Side-chain replacements in a nanobody against an arsenate reductase family protein

The binder covered a largely helical surface, carrying both charged and nonpolar side chains, on an arsenate reductase family protein from a Myxococcales bacterium. All structures and binding outcomes described here were predicted by computation, and none came from an assay.

Target sequence: MITLYGIPNCGSVKKAKDWLKDKGIDFQEVNWKKRPITRSEMSRFVEVKGLDVILNRRGMTWRKLGLKDQNLSPGELLDQLLEHQGLMKRPVIDKGGALIVGYDADAYEDFF

Starting nanobody sequence: EVQLVESGGGLVQAGGSLRLSCVASGITISTHLMAWYRQPPGNERDWVATIWGGSLQYADSVKGRFTVSRDNAKNTLYLQMNSLEPEDTATYYCWDWLNRIWGQGTLVTVSS

In silico complex, binder last:
């Protein structure tokens, strides 16, 4: 089972979906604005990939929340991610427990 | 029933060492974000260290002196505390972020 997590109005998400479709790979799509990432899912994403990979520190949400200056513990950062899922890099694709984050066609060739 | 039970606290002279244990029952913690916190007398609970996946993070005040580790076979989290200072006096708690569970705490008193 392959599950793609993201939002529909994101260029990286569109590229990833197009790549999967062109390869004939079936997947389920989760729009996290309609079905938020659960606490269990977030814990697993960060455990598998690490917070630096999952967290988008270059985005508008990061700047608006002022998180750089708050010196948050890892658990507090996870709480912020869970509450403000715009902080996540996208897409996150789960293939049988293995994860890949963002769109990178060369990495996708090795992963799928 | 899920429980976290800390042990290993006690009275130690400044410069000394202690190793704290946190035994989990009712859950497997091997992949969870686990943390140590401490609460000095009359103060707020402060973050000390976090372990998740292969990643380790420490508060600035304990870096180089404290080491967090995990023994998956024993379902146990450890905190090795070296070069203890009177400021390290606190009740130490382990924390499972995913399940939102605290242990009961173990008191560490560092005398000058």
């Amino acid at each position: 089972m392959i599950t793609l997590y993201g939002i529909p109005n994101c260029g990286s998400v569109k590229k990833a979906k197009d790549w999967l479709k062109d390869k004939g790979i079936d997947f389920q799509e989760v729009n996290w604005k309609k079905r938020p990432i659960t606490r269990s899912e977030m814990s697993r994403f960060v455990e598998v990939k690490g917070l630096d990979v999952i967290l988008n520190r270059r985005g508008m949400t990061w700047r608006k929340l002022g998180l750089k200056d708050q010196n948050l513990s890892p658990g507090e950062l996870l709480d912020q991610l869970l509450e403000h899922q715009g902080l996540m890099k996208r897409p996150v694709i789960d293939k049988g427990g293995a994860l890949i984050v963002g769109y990178d066609a060369d990495a996708y060739e090795d992963f799928f | 029933e899920v429980q976290l039970v800390e042990s290993g606290g006690g009275l130690v002279q400044a410069g000394g060492s202690l190793r704290l244990s946190c035994v989990a029952s009712g859950i497997t913690i091997s992949t969870h974000l686990m943390a140590w916190y401490r609460q000095p007398p009359g103060n707020e609970r402060d973050w000390v260290a976090t372990i998740w996946g292969g990643s380790l993070q420490y508060a600035d005040s304990v870096k180089g002196r404290f080491t967090v580790s995990r023994d998956n076979a024993k379902n146990t989290l450890y905190l090795q505390m070296n070069s203890l200072e009177p400021e390290d006096t606190a009740t130490y708690y382990c924390w499972d972020w995913l399940n939102r569970i605290w242990g009961q705490g173990t008191l560490v008193t560092v005398s000058s």

Residues were numbered sequentially along each chain, not by an antibody scheme. In the starting model, binder Leu33, Trp47, Thr50 and Gln57 gathered around target Pro74. Binder Trp52, in CDR2, rested on target Val46, Gly50 and Leu51, while the CDR3 loop reached target Arg39 and Asp79. Each design was made from, and compared with, the best so far, called the working design.

Design 1. Replacing glycine 53 with lysine in CDR2 was predicted to reduce binding. Binder Gly53 had only grazed target Glu47, whereas the lysine lay against it and hydrogen-bonded to its backbone, and binder Trp52 also gained contact with Glu47. These added contacts did not explain the loss, and the glycine was retained.

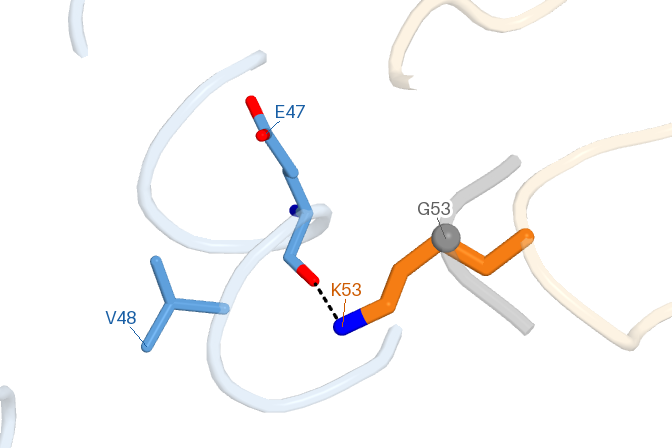
Glycine 53 to lysine beside target Glu47 and Val48, with the old side chain in gray, the new one in orange and target residues in blue. Dashes in these pictures mark polar contacts in a single prediction; the discussion ignores those that don't recur across predictions.

Design 2. With leucine 33 changed to asparagine in CDR1, the binder was expected to bind far less avidly. Binder Leu33 had made nonpolar contact with target Pro74 and Leu78, and the variant could not be placed reliably on the target. A shorter, polar amide probably suited this hydrophobic spot poorly in this setting. The leucine stayed.

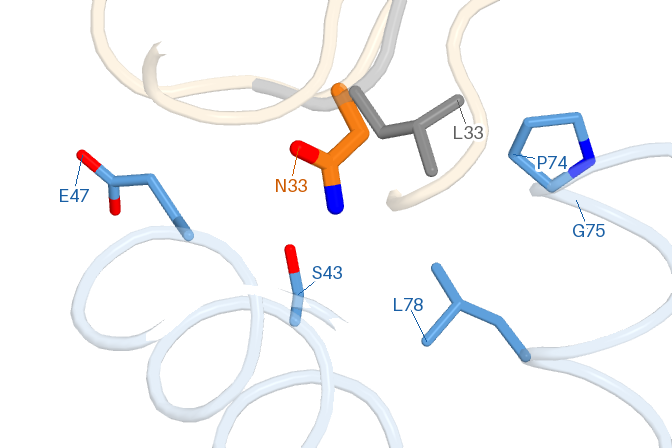
Leucine 33 to asparagine, overlaid on the earlier pose, near target Pro74, Gly75 and Leu78.

Design 3. The serine 55 to phenylalanine variant, in CDR2, was predicted to bind far more tightly than the working design. Binder Ser55 had made no lasting contact, but the phenylalanine lay against target Lys49 and Gly50. Binder Trp52 left Gly50, reached target Pro74 and formed a hydrogen bond to the backbone of target Val46. A flat ring can cover the exposed backbone at a glycine and the aliphatic part of a lysine, which probably contributed to the gain. This became the working design.

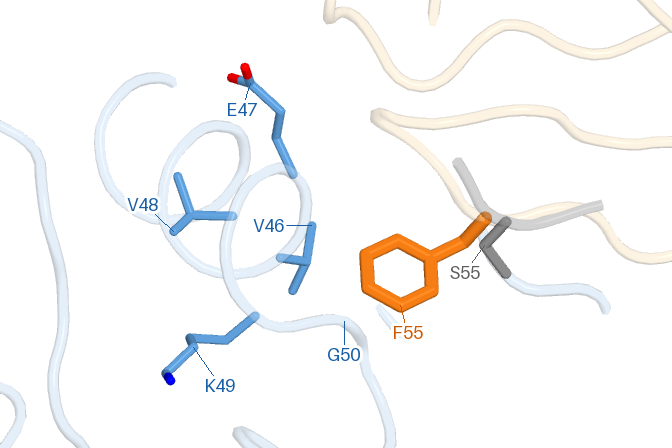
Serine 55 to phenylalanine with target residues Val46 through Gly50.

Design 4. For leucine 33 to asparagine, now alongside Phe55, the computed binding outlook was strongly negative. Binder Leu33 had touched target Pro74, and without it the model again gave no dependable arrangement of the complex. The new ring in CDR2 apparently could not compensate, so the leucine was kept.

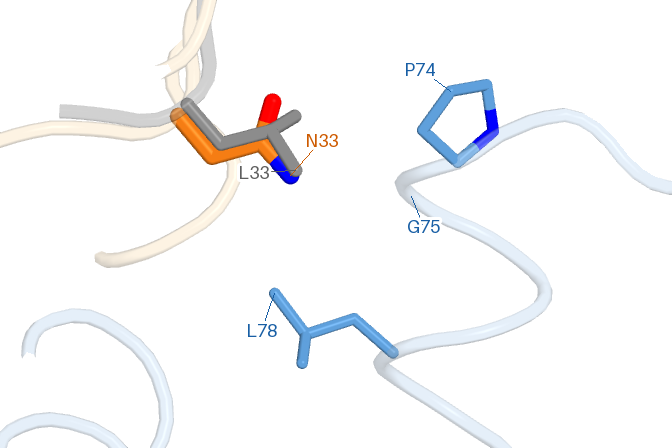
Leucine 33 to asparagine, overlaid on the working design's pose, near target Pro74, Gly75 and Leu78.

Design 5. Phenylalanine 55 to tryptophan, glutamine 57 to isoleucine and arginine 100 to histidine were evaluated together, and the prediction was highly unfavorable. The original residues had contacted target Lys49 and Gly50, Pro74, and Arg39, respectively. Histidine might have eased the like-charge pairing of binder Arg100 with target Arg39, but the variant had no reliable binding mode. The loss could not be assigned to any one replacement, and none was kept.

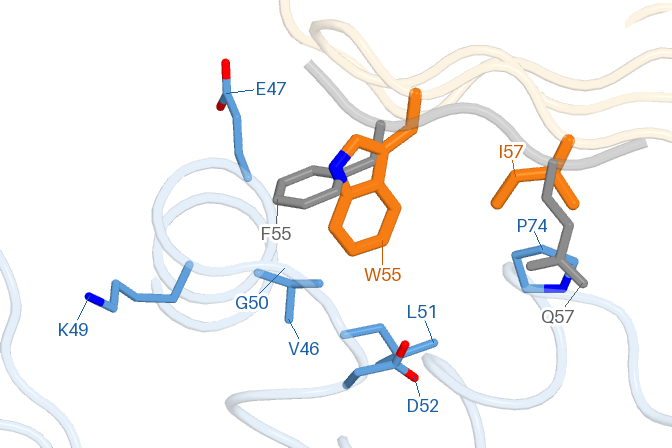
Phenylalanine 55 to tryptophan and glutamine 57 to isoleucine near target Lys49, Gly50, Leu51 and Pro74.

Design 6. The combination of threonine 31 to tyrosine, tryptophan 52 to lysine and glycine 53 to glutamate was predicted to be very detrimental to binding. Binder Trp52 had spanned target Val46, Leu51 and Pro74, while binder Thr31 and Gly53 lay by target Glu47. The variant's position on the target was uncertain. Removing a large ring from a nonpolar patch and placing an acid near Glu47 were both plausible causes, though neither was tested alone. The set was discarded.

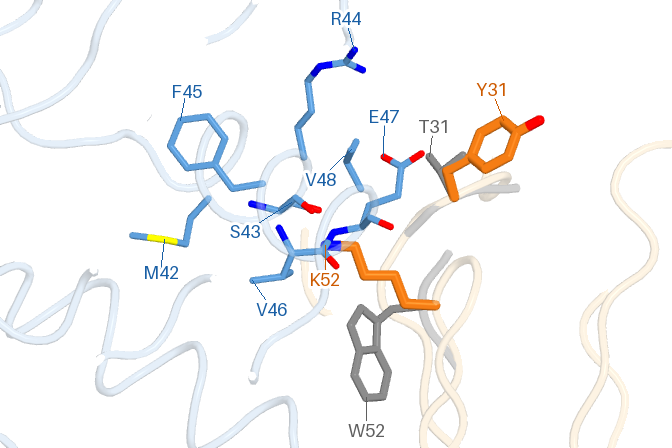
Tryptophan 52 to lysine and threonine 31 to tyrosine, overlaid on the working design's pose, near target Ser43, Val46 and Glu47.

Design 7. Changing threonine 31 to asparagine, phenylalanine 55 to isoleucine and glutamine 57 to proline sharply reduced predicted binding. Binder Asn31 added a hydrogen bond to target Glu47, and binder Pro57 still touched target Pro74. However, binder Ile55 lost the ring's contacts with target Lys49 and Gly50, and binder Trp52 lost its bond to the target Val46 backbone. The missing ring was a reasonable suspect, but proline could also have strained the backbone. The working design was unchanged.

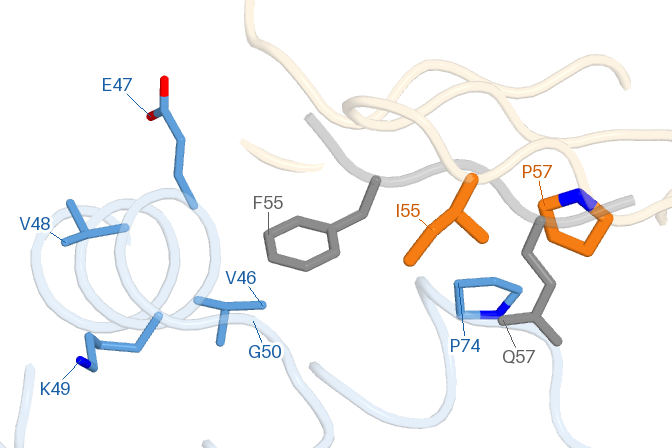
Phenylalanine 55 to isoleucine and glutamine 57 to proline near target Lys49, Gly50 and Pro74.

Design 8. With glutamine 57 changed to tyrosine in CDR2, the binder was expected to bind about as well as before. The tyrosine kept the contact with target Pro74, reached target Leu51 and hydrogen-bonded to its backbone. Binder Tyr37 gained a hydrogen bond to target Ser73, but binder Leu33 lost Pro74. Binder Trp52 exchanged its Leu51 contact and its bond to target Val46 for contacts with target Ser43 and Glu47. Gains and losses appeared to cancel, and the glutamine remained.

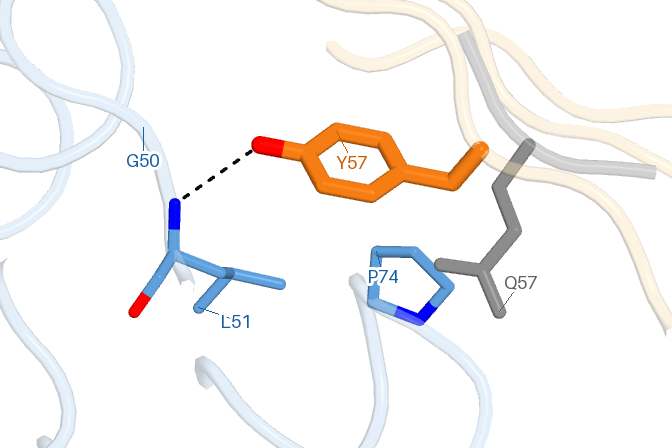
Glutamine 57 to tyrosine with target Gly50, Leu51 and Pro74.

Design 9. The leucine 98 to glutamine variant, in CDR3, was predicted to bind far less tightly than the working design. Binder Leu98 had lain against target Arg39 and Ser40, with a backbone hydrogen bond to Arg39. No trustworthy model of the variant complex emerged. Glutamine retains the same backbone groups, so the loss more likely reflected the missing nonpolar side chain. The replacement was dropped.

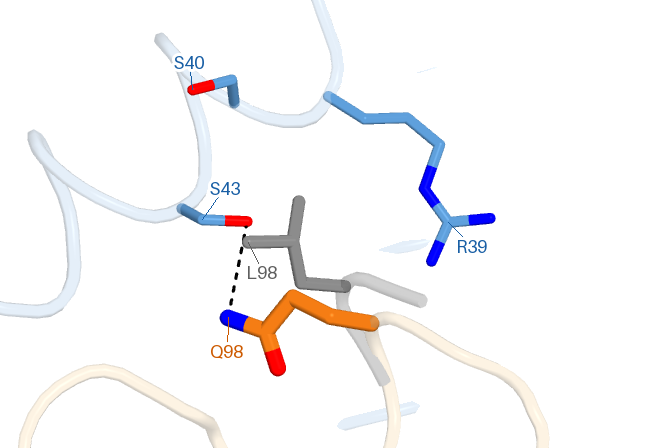
Leucine 98 to glutamine with target Arg39, Ser40 and Ser43.

Design 10. For leucine 33 to methionine, glycine 53 to glutamate and phenylalanine 55 to tyrosine, the modelled binding outlook was strongly negative. The replaced residues had touched target Pro74, Glu47, and Lys49 and Gly50, respectively, and the variant could not be positioned with confidence. Two replacements were conservative, while binder Glu53 risked repulsion from target Glu47, as in design 6. Their effects were not separated, and none was carried forward.

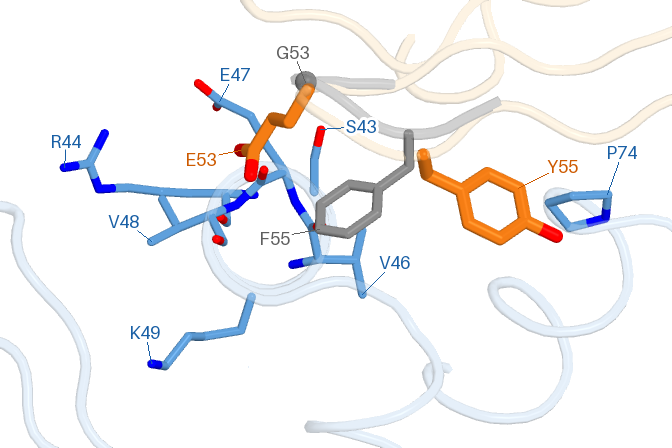
Phenylalanine 55 to tyrosine and glycine 53 to glutamate, overlaid on the working design's pose, near target Glu47, Val48 and Lys49.

Design 11. Glycine 54 to arginine, in CDR2, was evaluated next, and the predicted effect on binding was favorable. Binder Gly54 had made no consistent contact, whereas the arginine hydrogen-bonded to the backbone of target Val48. Its long side chain and hydrogen-bond donors probably suited an exposed carbonyl at the end of this target helix. Arg54 joined Phe55 in the working design.

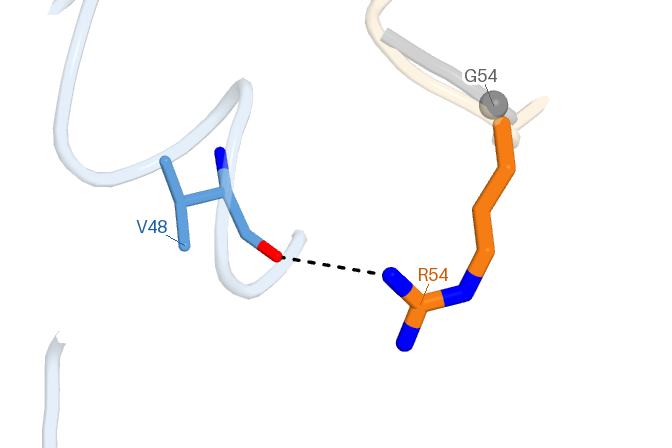
Glycine 54 to arginine with target Val48.

Design 12. Glycine 53 to lysine, now next to Arg54, was predicted to be very detrimental to binding. The glycine had barely reached target Glu47, and the lysine variant had no reliable placement. So slight an original contact did not explain the size of the loss, although the loop may have relied on glycine's flexibility in this arrangement. Gly53 was retained.

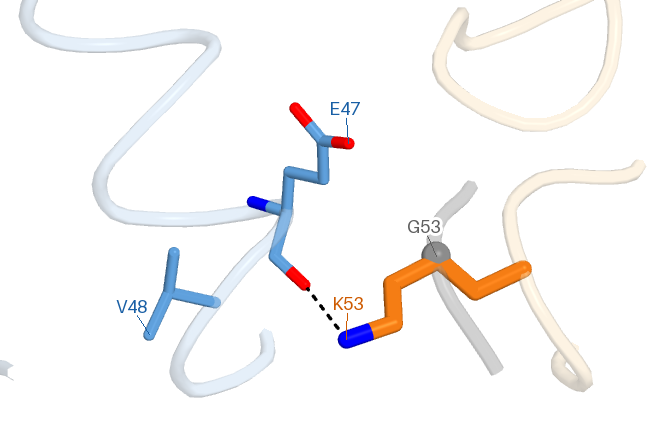
Glycine 53 to lysine with target Glu47 and Val48.

Design 13. Replacing arginine 54 with leucine greatly reduced predicted binding. The leucine side chain could not reproduce the hydrogen bond to the target Val48 backbone and made no stable contact. Neighboring binder Phe55 also lost target Lys49 and Gly50. Because the ring had held those contacts beside Gly54, leucine seemed to disturb the loop as well as remove a bond. The arginine stayed.

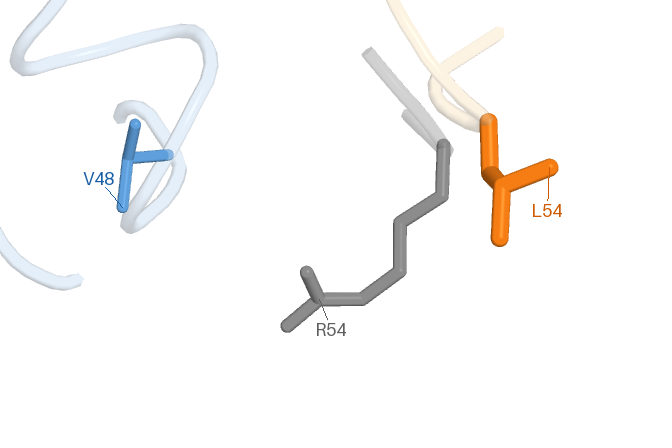
Arginine 54 to leucine with target Val48.

Design 14. With arginine 100 changed to lysine in CDR3, the binder was expected to bind much as before. Both side chains touched target Arg39 and placed a positive charge near it, so the local chemistry hardly changed. Binder Thr31 lost contact with target Glu47 at little apparent cost. The working design kept Arg100.

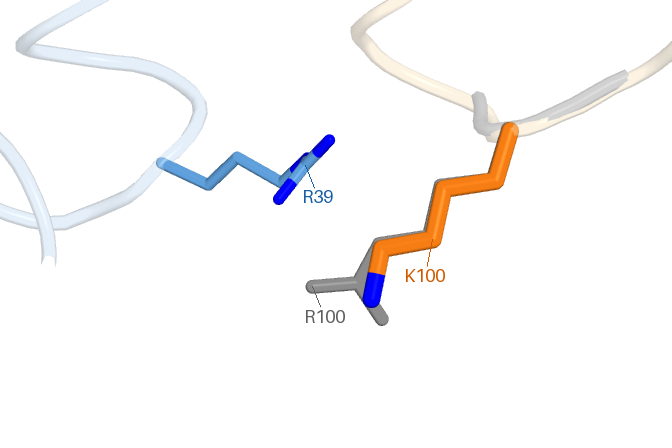
Arginine 100 to lysine with target Arg39.

Design 15. The phenylalanine 55 to leucine variant was predicted to bind far less tightly than the working design. Binder Leu55 touched target Pro74 instead of Lys49 and Gly50. Binder Trp52 moved from target Leu51 and Pro74 to Ser43, Glu47 and Leu78, and binder Arg54 lost its bond to target Val48. Hydrophobicity alone therefore seemed insufficient, and the ring's shape probably helped seat the loop. Phe55 was kept.

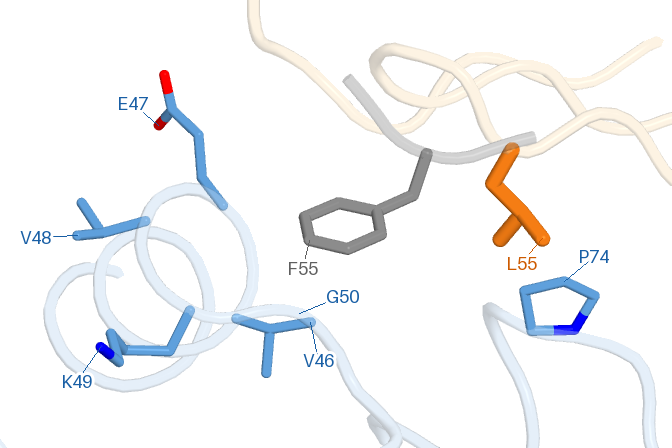
Phenylalanine 55 to leucine with target Val48, Lys49, Gly50 and Pro74.

Design 16. For tryptophan 97 to serine in CDR3, the computed binding outlook was strongly negative. Binder Trp97 had contacted target Arg39, Ser43, Gly75, Leu78 and Leu82, with hydrogen bonds involving Arg39, Gly75 and Asp79. The variant yielded no dependable complex, probably because serine was far too small to fill the space between these target helices. The tryptophan remained.

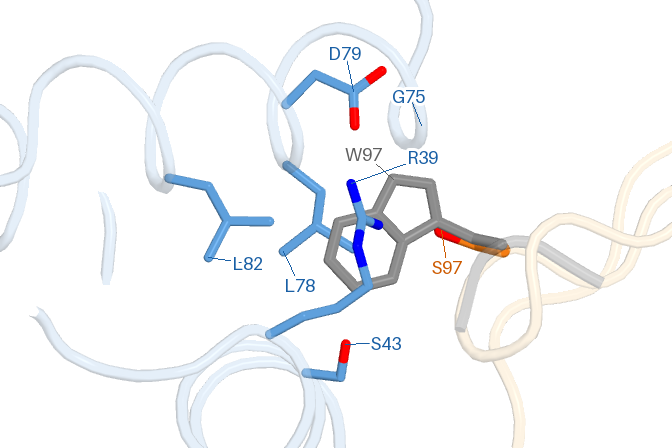
Tryptophan 97 to serine with target Arg39, Ser43, Gly75, Leu78, Asp79 and Leu82.

Design 17. Leucine 33 to asparagine, glycine 53 to lysine and glutamine 57 to tyrosine were evaluated together, and the prediction was favorable. The binder shifted on the target. Binder Asn33 only brushed target Pro74 and Gly75, where the leucine had made fuller contact. Binder Lys53 lay against target Glu47, and binder Tyr57 contacted target Leu51 and Pro74 and bonded to the Leu51 backbone.

In the framework, binder Tyr37 gained a hydrogen bond to target Ser73, and binder Asp46 and the Trp47 backbone bonded to target Asn71. Binder Thr31 lost target Glu47, binder Trp52 lost target Leu51, and binder Trp97 lost its backbone bond to target Arg39. Individually, two of these replacements had been unfavorable and one neutral, so the gain probably depended on the combination and its shifted pose. All three were carried forward.

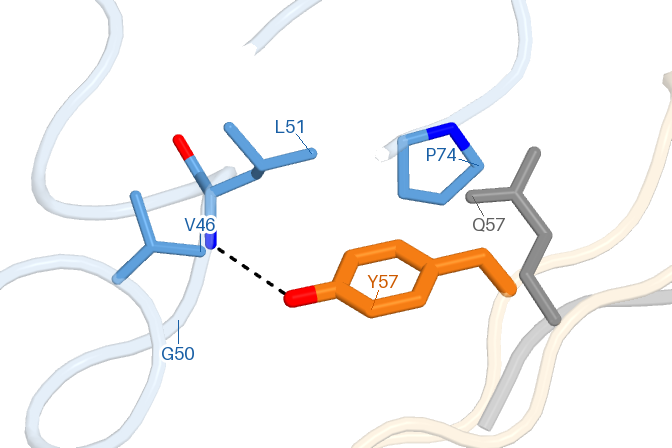
Glutamine 57 to tyrosine with target Val46, Gly50, Leu51 and Pro74.

Design 17 was the best overall. It differed from the start by Asn33, Lys53, Arg54, Phe55 and Tyr57, had a confidently modelled interface, and was predicted to bind far better than the starting nanobody.

Final nanobody sequence: EVQLVESGGGLVQAGGSLRLSCVASGITISTHNMAWYRQPPGNERDWVATIWKRFLYYADSVKGRFTVSRDNAKNTLYLQMNSLEPEDTATYYCWDWLNRIWGQGTLVTVSS

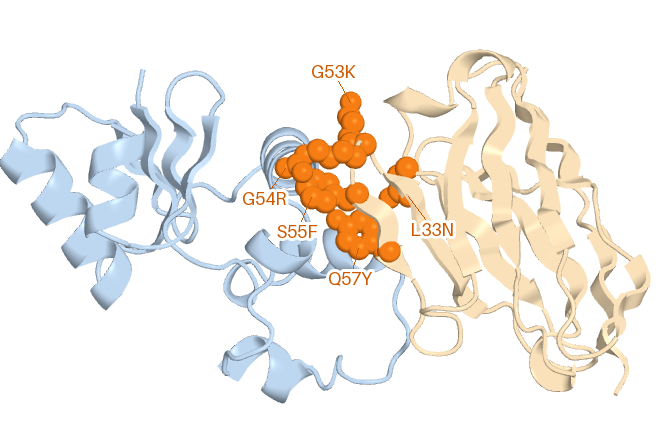
The final complex, with the target in pale blue, the binder in pale orange and side chains differing from the start as orange spheres.

For this target, the predictions favored a CDR2 loop fitted to the stretch from target Val46 to Leu51. The best-supported choices were phenylalanine at binder position 55, covering target Lys49 and Gly50, and arginine at position 54, bonding to the target Val48 backbone. In the final model, binder Trp47, Thr50, Trp52 and Tyr57 surrounded target Pro74, while polar framework groups engaged target Asn71 and Ser73. The large ring of binder Trp97 lay against target Gly75, Glu76 and Asp79.

The predictions argued against leucine at binder positions 54 or 55, serine at 97 and glutamine at 98. Glutamate at 53 and lysine at 52 also appeared in poor designs, though only alongside other replacements. Asn33 and Lys53 were favored only when introduced together with Tyr57, and each was predicted to weaken binding when introduced alone.